# Fitting a minibinder to a DUF3024 protein

A tyrosine on one loop of the target, a DUF3024 domain-containing protein from Desulfuromonadia, was surrounded by side chains from several parts of a 68-residue helical minibinder. The binder also reached across nearby strands to the target's C-terminal tail. All the complexes here were modeled, and the binding outcomes are predictions drawn from them, not measurements.

Target: MALPELVKRSVETKLQRYCEQKVPSDVPLRILYTLRGNSVTIIESRPHYCENDRWVEVPVAQFRFSPEQRLWSLYWADRNLRWHPYEGLDPDPKIETLLQEIDRDPTCIFWG

Starting binder: SELDRIMAEEADYVRRLIELIRAYRAGEVSERTLDQALTGRFPRFRELFEENPEAEAEFKARLRRRAQ

That tyrosine was target Tyr49. Each variant mutated the binder, and was built from and compared with the best design so far.

## Gly40→Ala/Arg41→Phe

Gly40→Ala/Arg41→Phe was expected to hurt binding badly, and gave no reliable pose. In this binder loop, Gly40 had made a backbone hydrogen bond with target Arg79, and Arg41 had bonded to the backbone of target Pro59. A phenyl ring cannot donate such a bond, though either mutation could have been responsible.

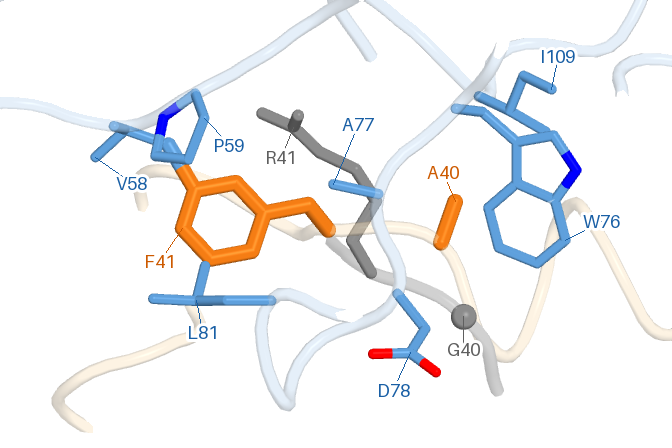
Gly40→Ala/Arg41→Phe near target Pro59, Trp76 and Ile109, with old side chains gray, new ones orange and target residues blue. Only one of the repeated predictions is pictured each time, with dashes for its possible hydrogen bonds; the discussion ignores those that don't recur across predictions.

## Leu48→Tyr/Glu50→Leu

Leu48→Tyr/Glu50→Leu, in helix 4, was expected to help, and this became the best design so far. Tyr48 lay against target Tyr49 as the leucine had, perhaps offering a broader surface. Leu50 only grazed target Arg79, where the glutamate had made no lasting contact. Elsewhere, gains and losses among charge pairs were mixed, so the contacts left the cause unclear.

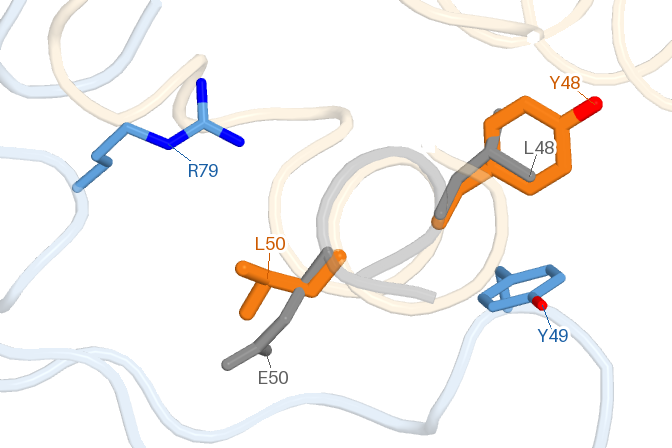
Leu48→Tyr/Glu50→Leu with target Tyr49 and Arg79.

## Glu51→Gln

Glu51→Gln was expected to hurt. The glutamate had hydrogen-bonded to target His48 and Tyr49 and formed a salt bridge with target Arg54, whereas glutamine merely rested on Tyr49. The two are nearly the same size, so the charge probably mattered.

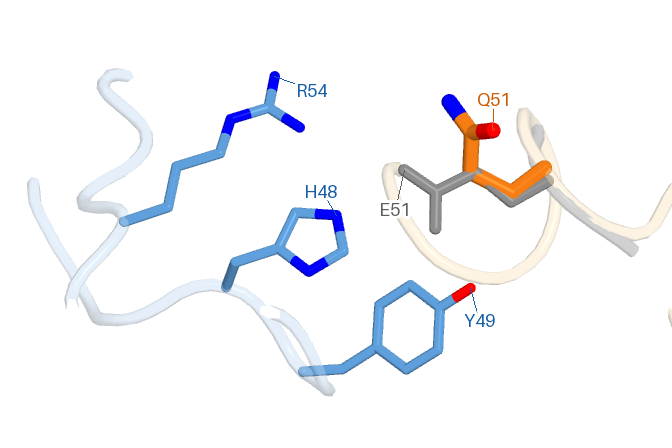
Glu51→Gln beside target His48, Tyr49 and Arg54.

## Arg44→Glu

With Arg44→Glu, the expected harm was severe, and the binder could not be placed with confidence. Although close to target Arg46, this loop arginine had paired with target Glu44 and bonded to the backbone of target Trp111. Reversing its charge presumably set acid against acid while removing a hydrogen-bond donor.

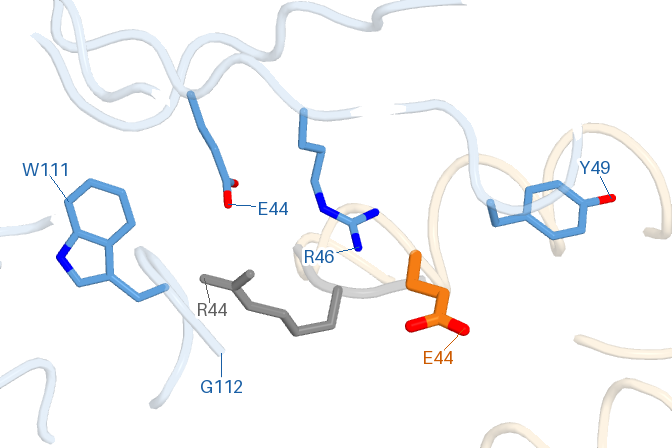
Arg44→Glu among target Glu44, Arg46 and Trp111.

## Gln36→Arg/Tyr48→Leu

Gln36→Arg/Tyr48→Leu was expected to hurt greatly. Arg36, in helix 3, kept the contact with target Trp76 and added a salt bridge to target Glu87, while Leu48 still touched target Tyr49. However, binder Arg32 stopped packing on Glu87, and binder Pro43 lost target Ile109 and Gly112. The new salt bridge may have come at the cost of fit nearby.

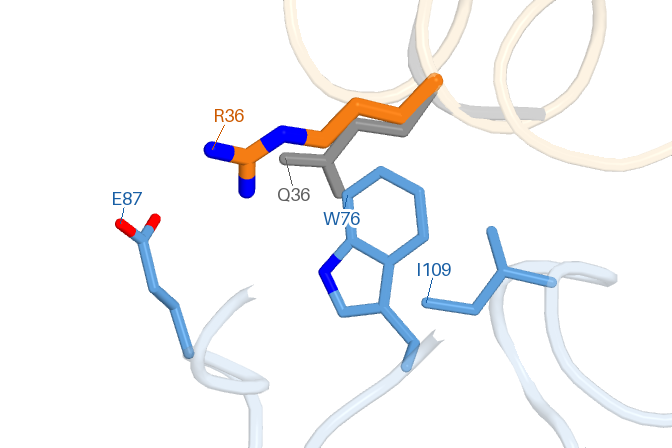
Gln36→Arg near target Trp76, Glu87 and Ile109.

## Tyr13→Ala/Thr33→Tyr

A large penalty was expected for Tyr13→Ala/Thr33→Tyr. Alanine scarcely reached target Gly112, which Tyr13 had covered from helix 2. Tyr33 kept target Thr107 and added target Glu87, but binder Arg16 lost its salt bridge to target Asp105, and binder Arg5 and Ile6 let go of target Tyr49. Such distant losses suggested that the binder had shifted.

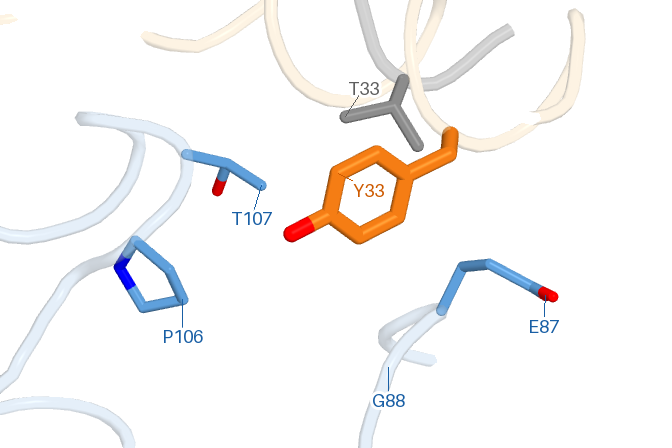
Thr33→Tyr near target Glu87 and Thr107.

## Arg44→Glu/Glu51→His

Arg44→Glu/Glu51→His was expected to hurt heavily, with no credible complex emerging. It removed the charges that had paired with target Glu44 and Arg54. Since Arg44→Glu alone had been enough to lose the pose, this said little about histidine.

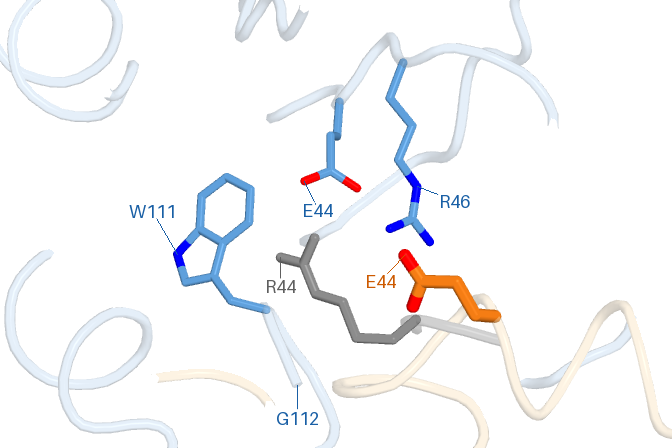
Arg44→Glu overlaid on the earlier design's pose, with target Glu44, Arg46 and Trp111.

## Pro43→Tyr

Replacing the loop proline, Pro43→Tyr, was expected to hurt. Proline had nestled against the target's tail from Ile109 to Gly112, its backbone bonding to target Arg46. Tyrosine kept target Phe110 and Trp111 and reached target Glu44, Val58 and Val60, but gave up Ile109, Gly112 and the hydrogen bond. The compact ring seemed the better fit.

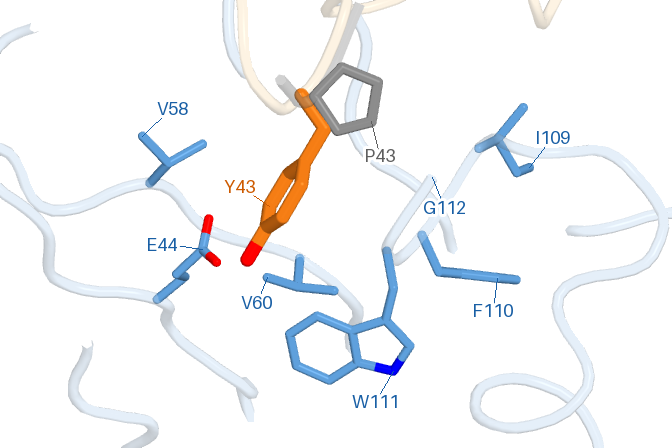
Pro43→Tyr among target Val58, Val60, Phe110 and Trp111.

## Tyr13→Ser/Gln36→Glu

For Tyr13→Ser/Gln36→Glu, the expectation was that binding would be hurt. Serine barely brushed the target's tail where tyrosine had packed on Gly112. Glu36 still lay on target Trp76, but brought an acid near target Glu87, and binder Gly40 lost its bond to target Arg79. Lost packing or repulsion could have explained the result.

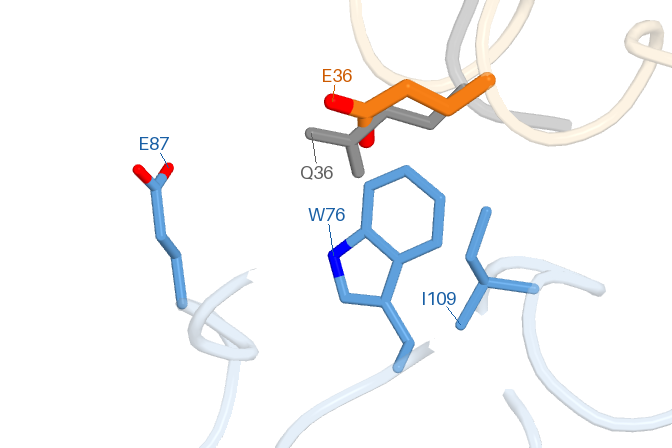
Gln36→Glu near target Trp76 and Glu87.

## Ile6→Leu/Gln36→Leu

Ile6→Leu/Gln36→Leu was expected to help, and both mutations were carried forward. Leu6, in helix 1, preserved the contact with target Tyr49. Leu36 extended its packing from target Trp76 to Thr107, and binder Glu47 regained a salt bridge with target Arg46. A nonpolar side chain plausibly suited the Trp76 patch, although neither leucine was tested alone.

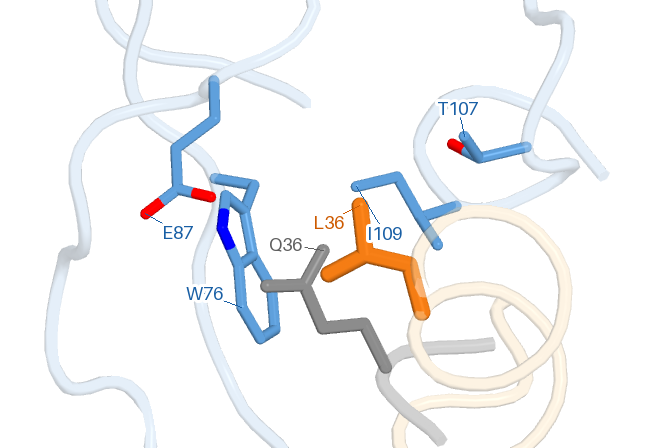
Gln36→Leu beside target Trp76, Thr107 and Ile109.

## Gly40→His

Gly40→His was expected to make little difference, and was not kept. By now the glycine hardly touched target Arg79; histidine restored the backbone bond and leaned on target Trp76. The position apparently had room for a side chain, but the added contacts brought no predicted benefit.

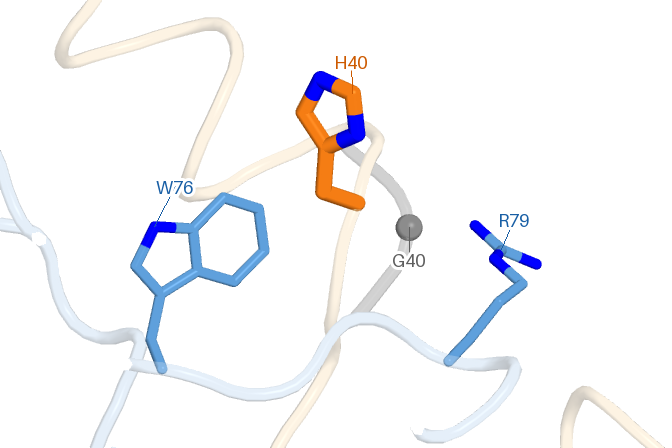
Gly40→His with target Trp76 and Arg79.

## Leu36→Gly/Glu47→Gln

Leu36→Gly/Glu47→Gln was expected to hurt substantially. Glycine gave up the packing on target Trp76 and Thr107, and may have loosened its helix. Gln47 stayed against target Tyr49 and Val56 but could not form the salt bridge to target Arg46. The neighboring binder loop also suffered, losing the Pro43 backbone bond and the Arg44 salt bridge.

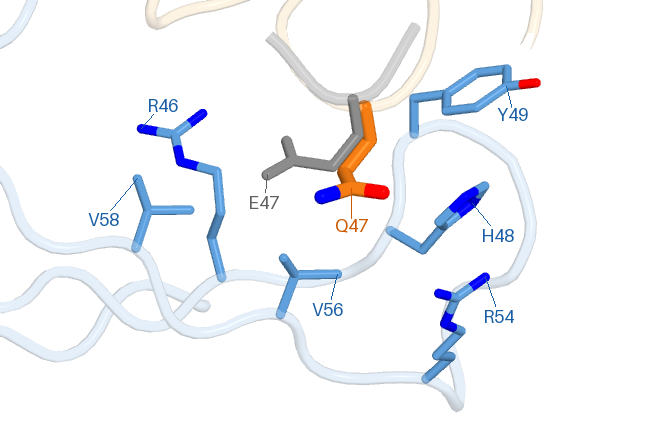
Glu47→Gln among target Arg46, Tyr49 and Val56.

## Pro43→Trp/Glu51→His

The pair Pro43→Trp/Glu51→His was expected to do major harm, and yielded no dependable pose. Tryptophan may have been too bulky for proline's seat on the target's tail, while histidine lacked the negative charge that had engaged target Arg54.

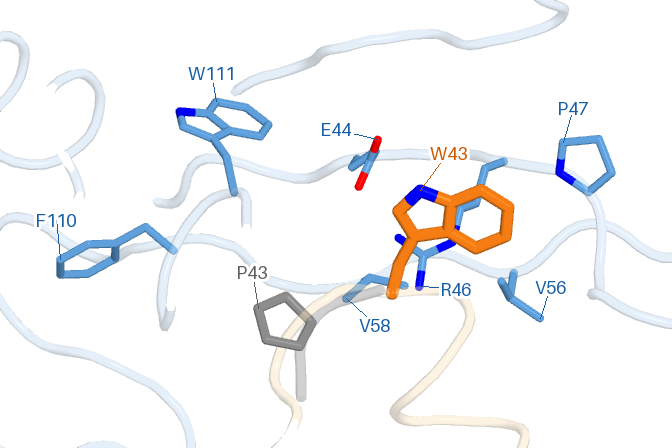
Pro43→Trp laid onto the earlier design's pose, near target Val58, Phe110 and Trp111.

## Arg46→Glu

On its own, binder Arg46→Glu was expected to help, giving a new best design so far. The helix 4 arginine had bonded to the backbone of target Arg79 and touched target Leu81. Glutamate instead packed against Arg79 and formed a salt bridge with it. Opposite charges likely served better than two neighboring arginines.

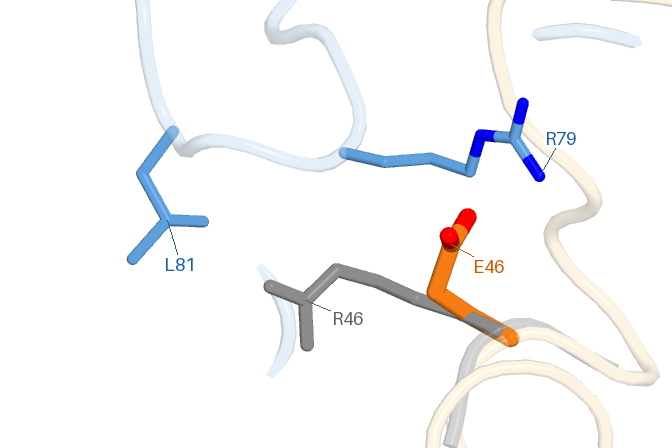
Binder Arg46→Glu with target Arg79 and Leu81.

## Leu20→Gln/Glu51→Gln

Leu20→Gln/Glu51→Gln was expected to hurt sharply. Position 20 traded packing on target Cys108 for a hydrogen bond to the backbone of target Pro106. Gln51 held none of the glutamate's partners, and helix 1 lost its contacts with target Tyr49. Glu51→Gln had already been unfavorable alone, so the share due to Gln20 was uncertain.

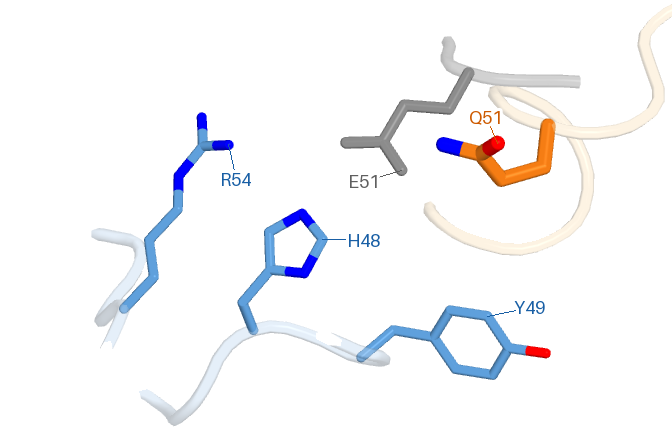
Glu51→Gln near target His48, Tyr49 and Arg54.

## Leu36→Arg/Pro43→Arg

Considerable harm was expected from Leu36→Arg/Pro43→Arg. The arginines formed salt bridges with target Glu87 and Glu44, respectively. But position 36 lost target Thr107 and Ile109, while position 43 lost target Cys108, Ile109 and Gly112 and put a positive charge near target Arg46. The ion pairs apparently could not replace close packing on the tail.

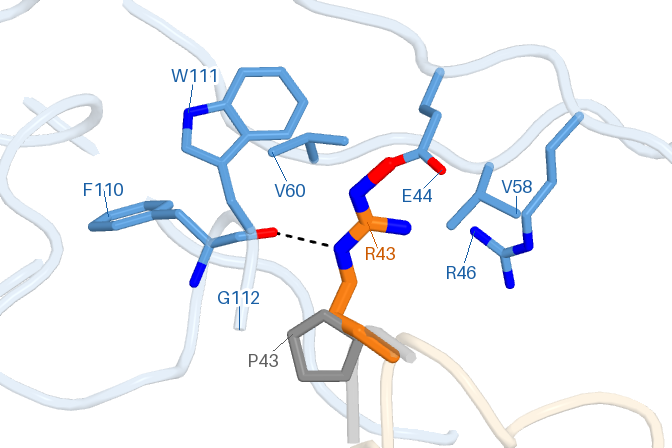
Pro43→Arg among target Glu44, Arg46, Phe110 and Trp111.

## Arg16→Asp/Glu47→Trp

Arg16→Asp/Glu47→Trp was also expected to hurt badly. Arg16 had bonded to the backbone of target Arg104 and Asp105, paired with the Asp105 side chain and packed on target Cys108; the short aspartate only skimmed Cys108. Trp47 kept target Tyr49 but lost target Val56 and Arg46. Each mutation thus removed a salt bridge.

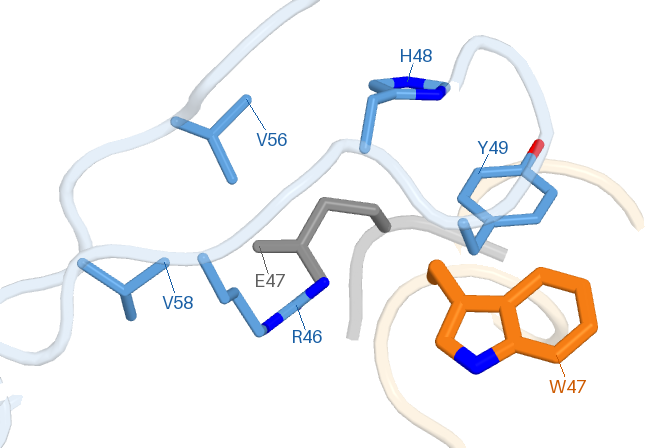
Glu47→Trp near target Arg46, Tyr49 and Val56.

## Glu47→Asp/Tyr48→Ile

Although chemically modest, Glu47→Asp/Tyr48→Ile was expected to hurt severely, and left the pose unresolved. Aspartate may have been too short to reach target Arg46, and β-branched isoleucine may have fitted poorly in the helix or against target Tyr49.

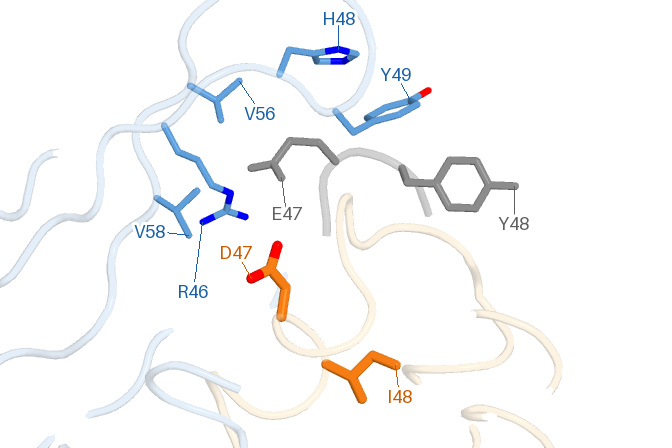
Glu47→Asp/Tyr48→Ile superimposed on the earlier design's pose, with target Arg46, Tyr49 and Val56.

## Leu36→Ile/Phe42→Glu

With Leu36→Ile/Phe42→Glu, binding was expected to be hurt a great deal, and no trustworthy complex formed. Leu36 had covered target Trp76, Thr107 and Ile109, and Phe42 had packed on target Arg79. An acid might seem a natural partner for that arginine, but the ring may have supported the binder loop. The two effects could not be separated.

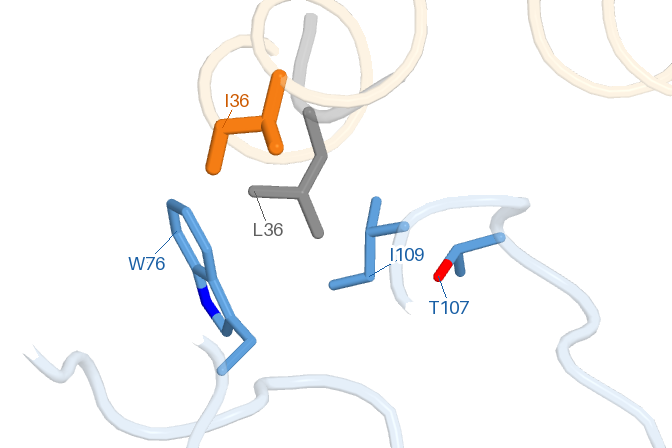
Leu36→Ile beside target Trp76, Thr107 and Ile109.

## What the predictions favor

The best design overall carried Ile6→Leu/Gln36→Leu/Arg46→Glu/Leu48→Tyr/Glu50→Leu. It was predicted to bind far better than the start, with a confidently modeled interface.

Final binder: SELDRLMAEEADYVRRLIELIRAYRAGEVSERTLDLALTGRFPRFEEYFLENPEAEAEFKARLRRRAQ

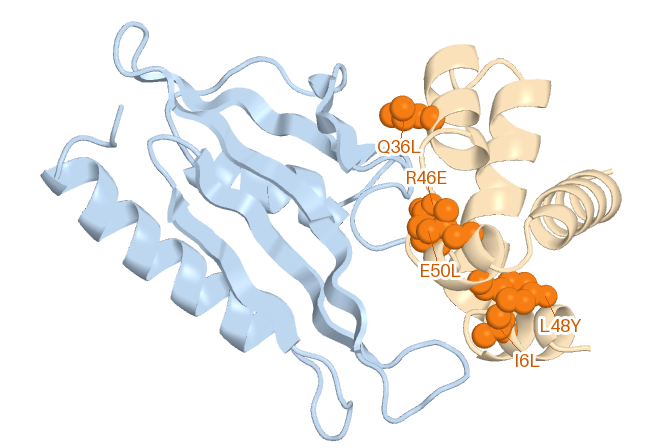
The final complex, with the target pale blue, the binder pale orange and side chains that differ from the start as orange spheres.

The predictions favored enclosing target Tyr49 with binder Leu6 and Tyr48, supported by glutamates at 47 and 51 facing target Arg46 and Arg54. They also favored an acid at binder position 46 for target Arg79, and arginines at 16 and 44 to engage target Asp105, Glu44 and nearby backbone. Around target Trp76 and the tail, they favored snug packing from binder Tyr13, Leu20, Leu36 and Pro43, with Arg41 and Phe42 retained in the loop.

They argued against neutralizing or reversing the paired charges, enlarging Pro43, shrinking Tyr13, or putting a charge or glycine at position 36. Much of that evidence came from double mutants; the clearest single-residue preferences were Pro43, Arg44, Glu46 and Glu51.